# Exploring side-chain swaps in a nanobody against an HPr domain protein

The target is an HPr domain-containing protein from Lachnospiraceae: MTETVMQFKTVDDIIRFSRAAEQCTSHTYIMQGKTKICADDLLAIFCVDYTVPVVVIYEDATEFAHAMMTEKAKVKKKKR

The starting binder is a 121-residue nanobody: QVQLQESGGGLVQAGGSLRLSCAASGTTFGIKAMGWYRQAPGKEREFVAAIIQYGITNYADSVKGRFTISRDNAKNTVYLQMNSLKPEDTAVYYCAVERRDEDTGRPSRYWGQGTQVTVSS

A model of the two together, with the target as the first chain:
Amino acid sequence: MTETVMQFKTVDDIIRFSRAAEQCTSHTYIMQGKTKICADDLLAIFCVDYTVPVVVIYEDATEFAHAMMTEKAKVKKKKR
Amino acid sequence: QVQLQESGGGLVQAGGSLRLSCAASGTTFGIKAMGWYRQAPGKEREFVAAIIQYGITNYADSVKGRFTISRDNAKNTVYLQMNSLKPEDTAVYYCAVERRDEDTGRPSRYWGQGTQVTVSS
């Protein structure tokens, strides 16, 4: 497992992150204080306070990085 | 501790519109997000739309531009306006809320019973 501290800047970044987690077979978690959520949960991600950094835990950070590249390509293609 | 009541489902022709409603009751203090999921037969439940305070929204790509989520904070009610409906929108639509416990900060998920939306061609 890989652990990192992240600061999300926009709601779109948070949503894209969650959609990338959804593509993975491994699990990714967002932690803040006592709160731990599955990153692929598109409703629960709104319950975290993103005005401060969060801790992200990856079971497979390489898989996630690949999924994130795929999500960025989708957003560019569908952006209007 | 949160009870959700959906309404507004039904049968509609492709291209038509429906408006779903979901009223939250019980321990509604601490609700951070309200939203909609849907499940077609033989498929996994999928995210449709979510809204938090003051109109910040999130939509699945498949419904963006056609569906609009809105919220009446005074009534703790969320709405889903579904326009330009397609047969692939046919599913049971579930209201969901995410509540944060004031004391522990732990989120809790609550689900409605579901309302059927059927879009015929």

The site on the target combines helix residues V11, I15, R19, L43, A44, F46, C47 and K78, strand residues T35 and I37, and loop residues K34, D41 and L42. Numbering runs sequentially along each chain, without an antibody scheme. Every structure and binding outcome here comes from computation, not measurement.

## Step 1: A50K

How would A50K, in CDR2, change the binder's engagement with the target?

Prediction: It weakens engagement. A small methyl group gives way to a long, charged side chain, but neither design docks reliably, so contacts cannot explain the loss. The starting design remains the running best.

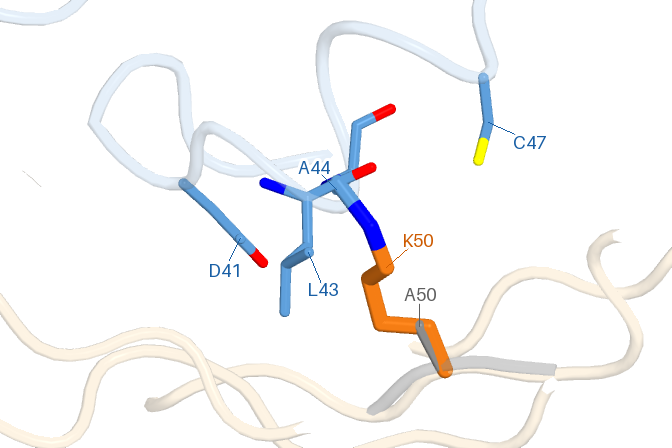
A50K, with the old binder laid onto the new pose, shows the old side chain in gray, the new in orange, and target D41, L43, A44 and C47 in blue. The close-ups each come from a single predicted structure, whose polar contacts are dashed; the description keeps to bonds found in a majority of the models.

## Step 2: G105I

Is G105I, in CDR3, a gain-of-affinity swap?

Prediction: No, affinity is about unchanged. Isoleucine adds bulk and restricts the backbone, but the binder's placement is uncertain with either residue. Glycine stays.

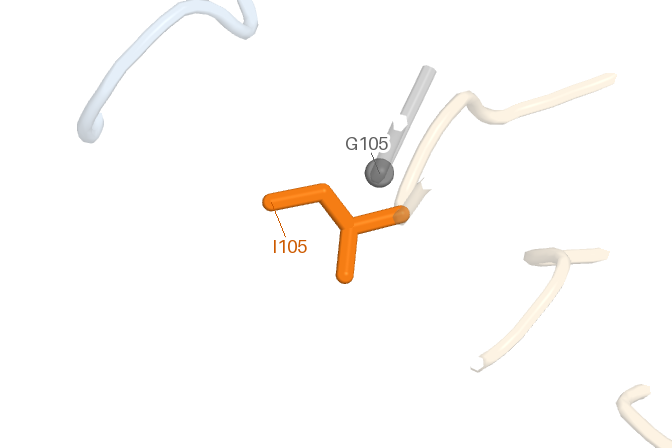
G105I is shown with no target residue close enough to draw.

## Step 3: P107R

If P107R went into CDR3, would the complex be more or less stable?

Prediction: About equally stable. Trading proline's rigid ring for a flexible, positive side chain leaves the binding mode unresolved, and the swap is dropped.

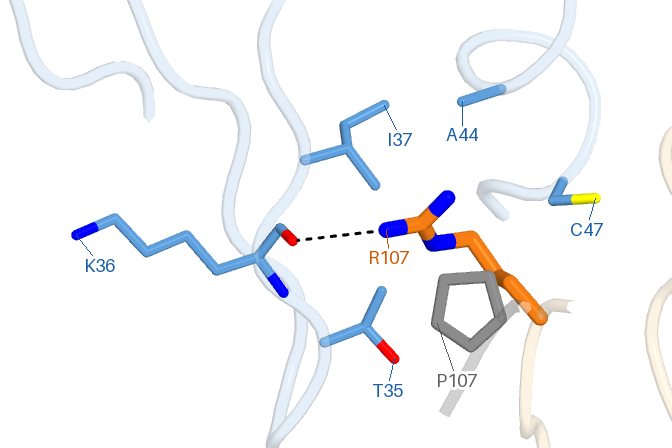
P107R appears with target T35, K36, I37, A44 and C47.

## Step 4: I56N

What would I56N, in CDR2, do to engagement?

Prediction: It weakens engagement. Asparagine is close to isoleucine in size but polar. Losing hydrophobic surface may matter, though there is no dependable pose to confirm it. I56 stays.

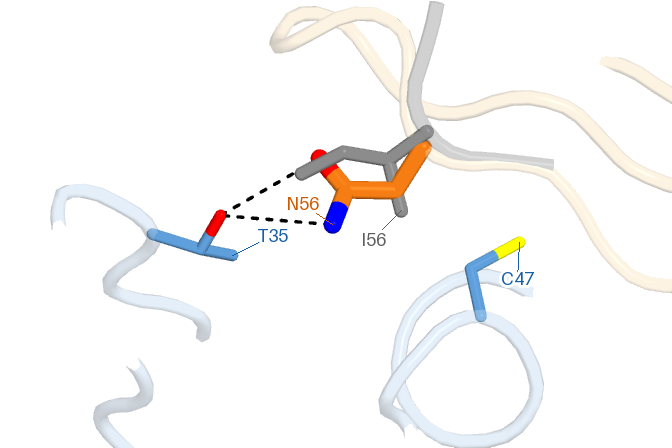
I56N is shown near target T35 and C47, with the old binder laid onto the new pose.

## Step 5: A96I

Does A96I, at the base of CDR3, raise affinity?

Prediction: No, affinity stays about the same. The larger, branched side chain brings no trustworthy docking arrangement and is not carried forward.

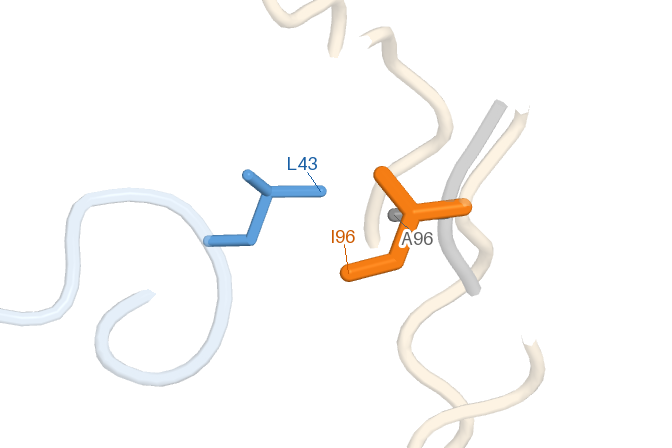
A96I appears with target L43.

## Step 6: E98W

Would E98W, in CDR3, make the complex more or less stable?

Prediction: Less stable. A bulky aromatic ring replaces a negative charge. With both poses uncertain, the effects of size and charge cannot be separated. E98 stays.

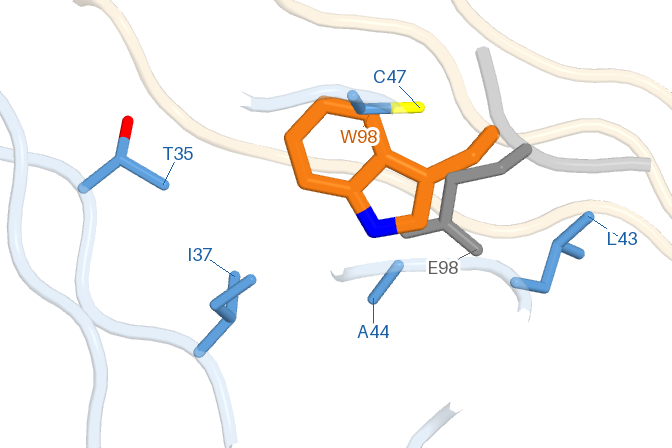
E98W is shown with target T35, I37, L43, A44 and C47.

## Step 7: I56R

How would I56R alter the binder's hold on the target?

Prediction: It weakens the hold. Again there are no reliable contacts to read. Still, both a neutral polar residue and a charged one fare worse here, suggesting that this CDR2 position prefers a hydrophobic side chain. The running best is still the starting design.

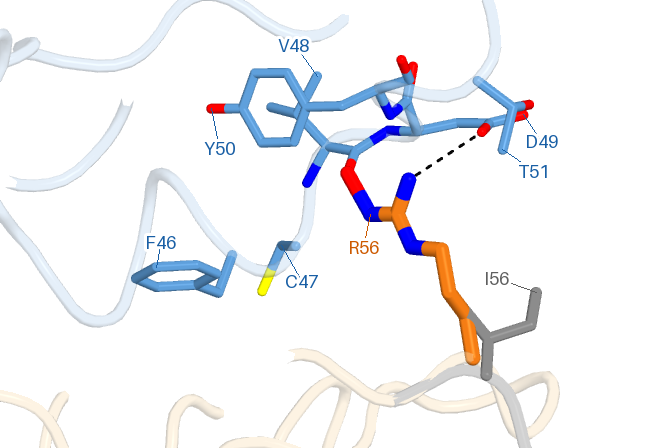
I56R is shown with target F46 through T51, the old binder laid onto the new pose.

## Step 8: P107T

Is P107T a gain-of-affinity swap?

Prediction: Yes, affinity improves. The previously unsettled binder now adopts a credible pose, with T107 resting against target C47. Arginine also removes the proline yet brings no gain, so threonine's compact, branched shape probably matters beyond any freeing of the CDR3 backbone. P107T becomes the running best.

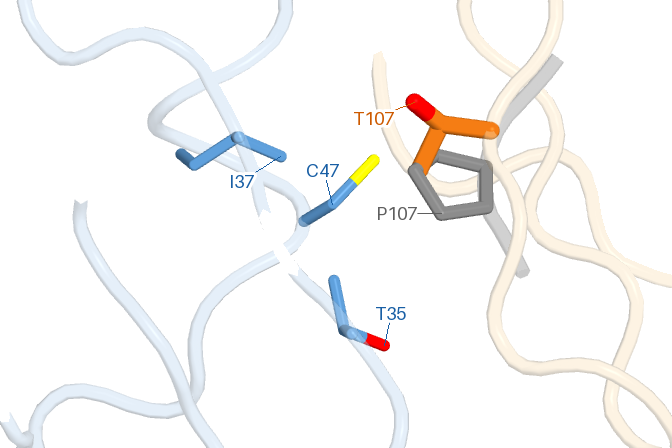
P107T appears with target T35, I37 and C47.

## Step 9: K32V

If K32V went into CDR1, would the complex gain or lose stability?

Prediction: It becomes far less stable. Binder K32 lies against target C47, whereas the valine variant has no dependable pose. Lysine's long hydrocarbon stem can serve as a packing surface, and valine may be too short to replace it. K32 stays.

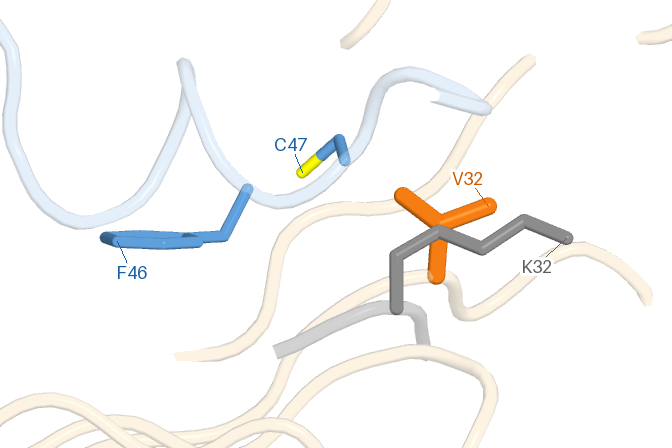
K32V is shown beside target F46 and C47.

## Step 10: R100D

How would R100D, in CDR3, affect engagement?

Prediction: It greatly weakens engagement. Binder R100 hydrogen-bonds to target T35, and with aspartate the docking becomes uncertain. A short, negative side chain may be costly to strip of water beside this largely nonpolar surface. The swap is discarded.

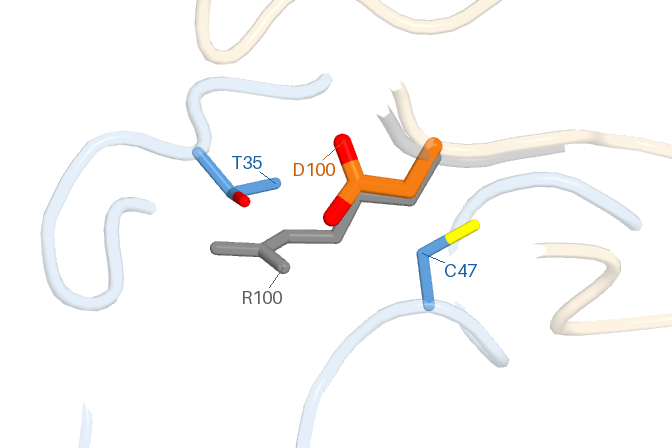
R100D is shown with target T35 and C47, the variant laid onto the earlier design's pose.

## Step 11: T57V

Does T57V, in CDR2, improve affinity?

Prediction: No, it reduces affinity. Binder T57 only grazes target I15, and valine makes no consistent target contact. So faint a contact explains little. Because the two residues have similar shapes, the lost hydroxyl may help support the loop. T57 stays.

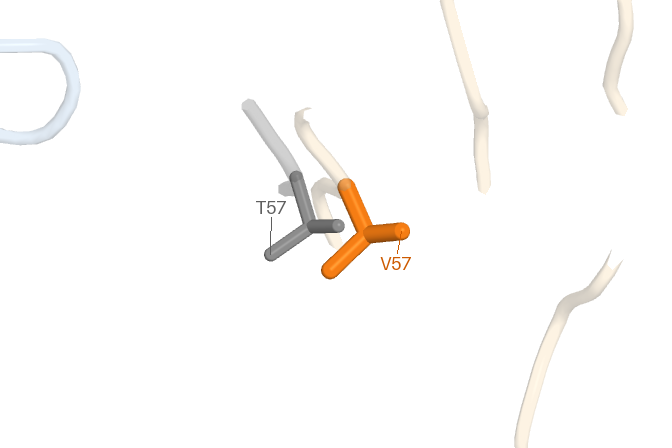
T57V is shown with no target residue near enough to draw.

## Step 12: R100L

With R100L in the binder, would the complex be more or less stable?

Prediction: More stable. Arginine's hydrogen bond to target T35 is exchanged for leucine packing against target C47. That bond is evidently dispensable, so the aspartate result more likely reflects unsuitable charge or poor packing. Arginine's long stem may offer part of the nonpolar surface that leucine supplies. The running best is now P107T+R100L.

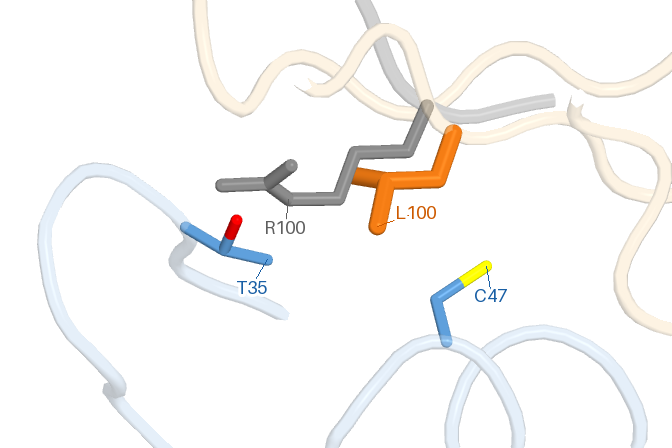
R100L appears with target T35 and C47.

## Step 13: G105I

How would G105I change engagement in this new background?

Prediction: It weakens engagement sharply. The backbone of binder G105 hydrogen-bonds to target T35, while isoleucine instead leans on target K34. Binder L100 also loses its contact with target C47, and binder D103 its backbone hydrogen bond to target K34.

Glycine probably permits a loop shape that supports all these contacts. The same swap may be neutral in step 2 because that design has no settled interface to disturb. G105 stays.

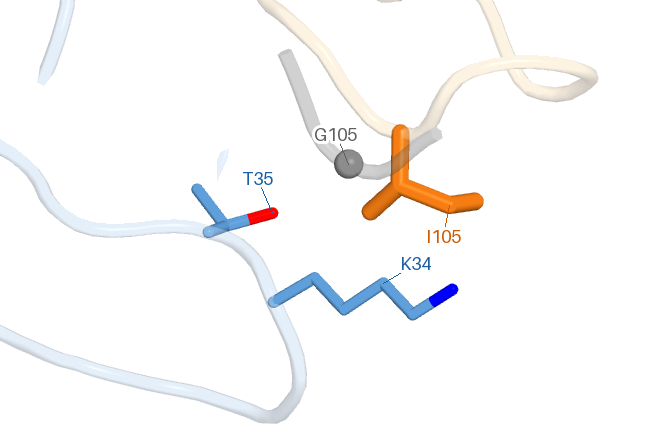
G105I is shown beside target K34 and T35.

## Step 14: E98F

Is E98F a gain-of-affinity swap?

Prediction: No, it greatly reduces affinity. Binder E98 nestles against target L43, A44 and C47, although its negative charge lies near that of target D41. Phenylalanine removes this possible repulsion, yet the binder no longer docks convincingly. Together with the tryptophan result, this suggests that aromatic rings fit poorly here. E98 stays.

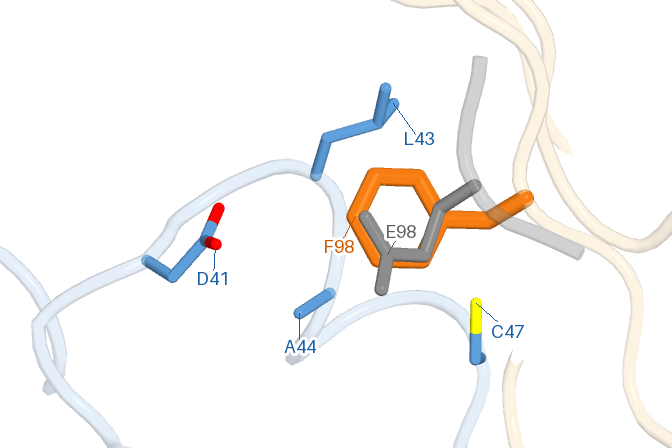
E98F appears with target D41, L43, A44 and C47.

## Step 15: N58Y

If N58Y went into CDR2, would the complex be more or less stable?

Prediction: More stable. Asparagine contacts target I15. Tyrosine keeps that contact, reaches target F46 and hydrogen-bonds to the backbone of target L42. Its ring suits the hydrophobic patch and its hydroxyl can satisfy a polar backbone group, which apparently outweighs the loss of binder A33's contact with target F46. N58Y joins the running best.

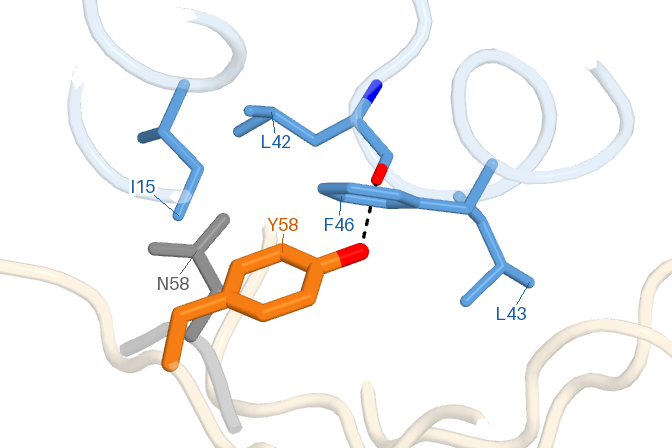
N58Y is shown with target I15, L42, L43 and F46.

## Step 16: E98A

What would E98A do to engagement with the target?

Prediction: It greatly weakens engagement. Alanine removes the charge near target D41 and still touches L43, but it no longer reaches A44 or C47. The effects extend to CDR2, where binder Y58 gains target V11 but loses F46 and the bond to L42's backbone. Binder Y59 also loses its backbone hydrogen bond to target R19.

Since both smaller and bulkier replacements fare worse, glutamate's reach and shape probably help seat the whole binder. E98 stays.

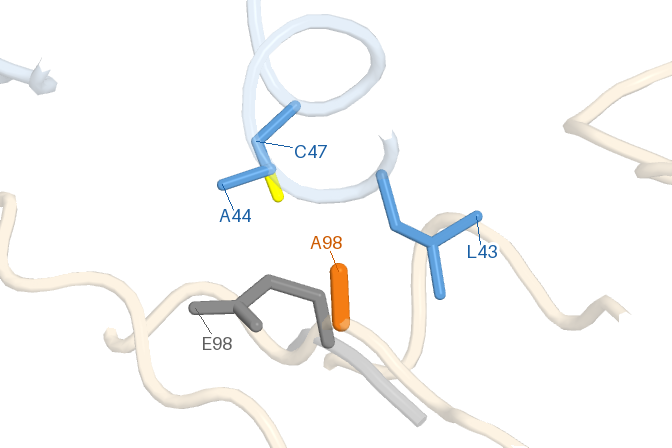
E98A appears with target L43, A44 and C47.

## The resulting design

The overall best design carries P107T+R100L+N58Y: QVQLQESGGGLVQAGGSLRLSCAASGTTFGIKAMGWYRQAPGKEREFVAAIIQYGITYYADSVKGRFTISRDNAKNTVYLQMNSLKPEDTAVYYCAVERLDEDTGRTSRYWGQGTQVTVSS

It is predicted to bind far better than the starting nanobody, although confidence in the modelled interface is only moderate.

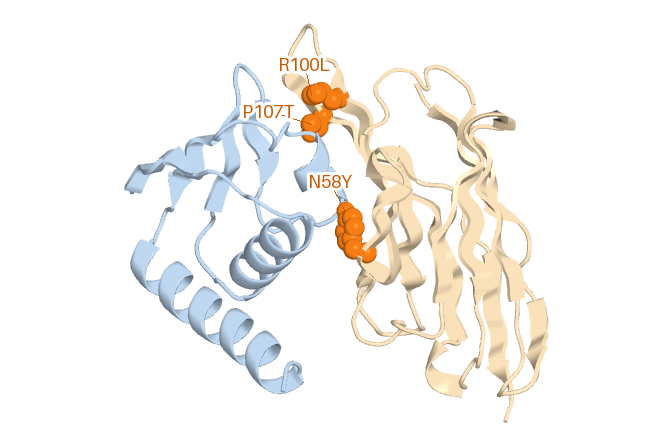
The final complex shows the target in pale blue and the binder in pale orange, with side chains that differ from the start as orange spheres.

## What this target wants from a binder

The predictions favor close packing around target C47, supplied by a long side chain at binder K32, a nonpolar one at L100 and a compact one at T107. They also favor glutamate at binder position 98, spanning target L43, A44 and C47 despite the nearby like charge. In CDR2, they favor tyrosine at 58 against target I15, F46 and L42, hydrophobic I56 against target V11, and threonine at 57. Glycine at binder position 105 appears to preserve CDR3's backbone bonds to target K34 and T35.

Other modelled contacts remain untested by swaps. Binder F47 and I52 meet target L42 and F46, respectively, while binder R109 and D61 form salt bridges with target D41 and K78.

The predictions argue against valine at binder position 32 or 57, polar replacements at 56, alanine or aromatic rings at 98, aspartate at 100 and isoleucine at 105. Lysine at 50 also fares poorly in the starting design. Added hydrophobicity is expected to help only where the side chain fits and leaves the surrounding contacts largely intact.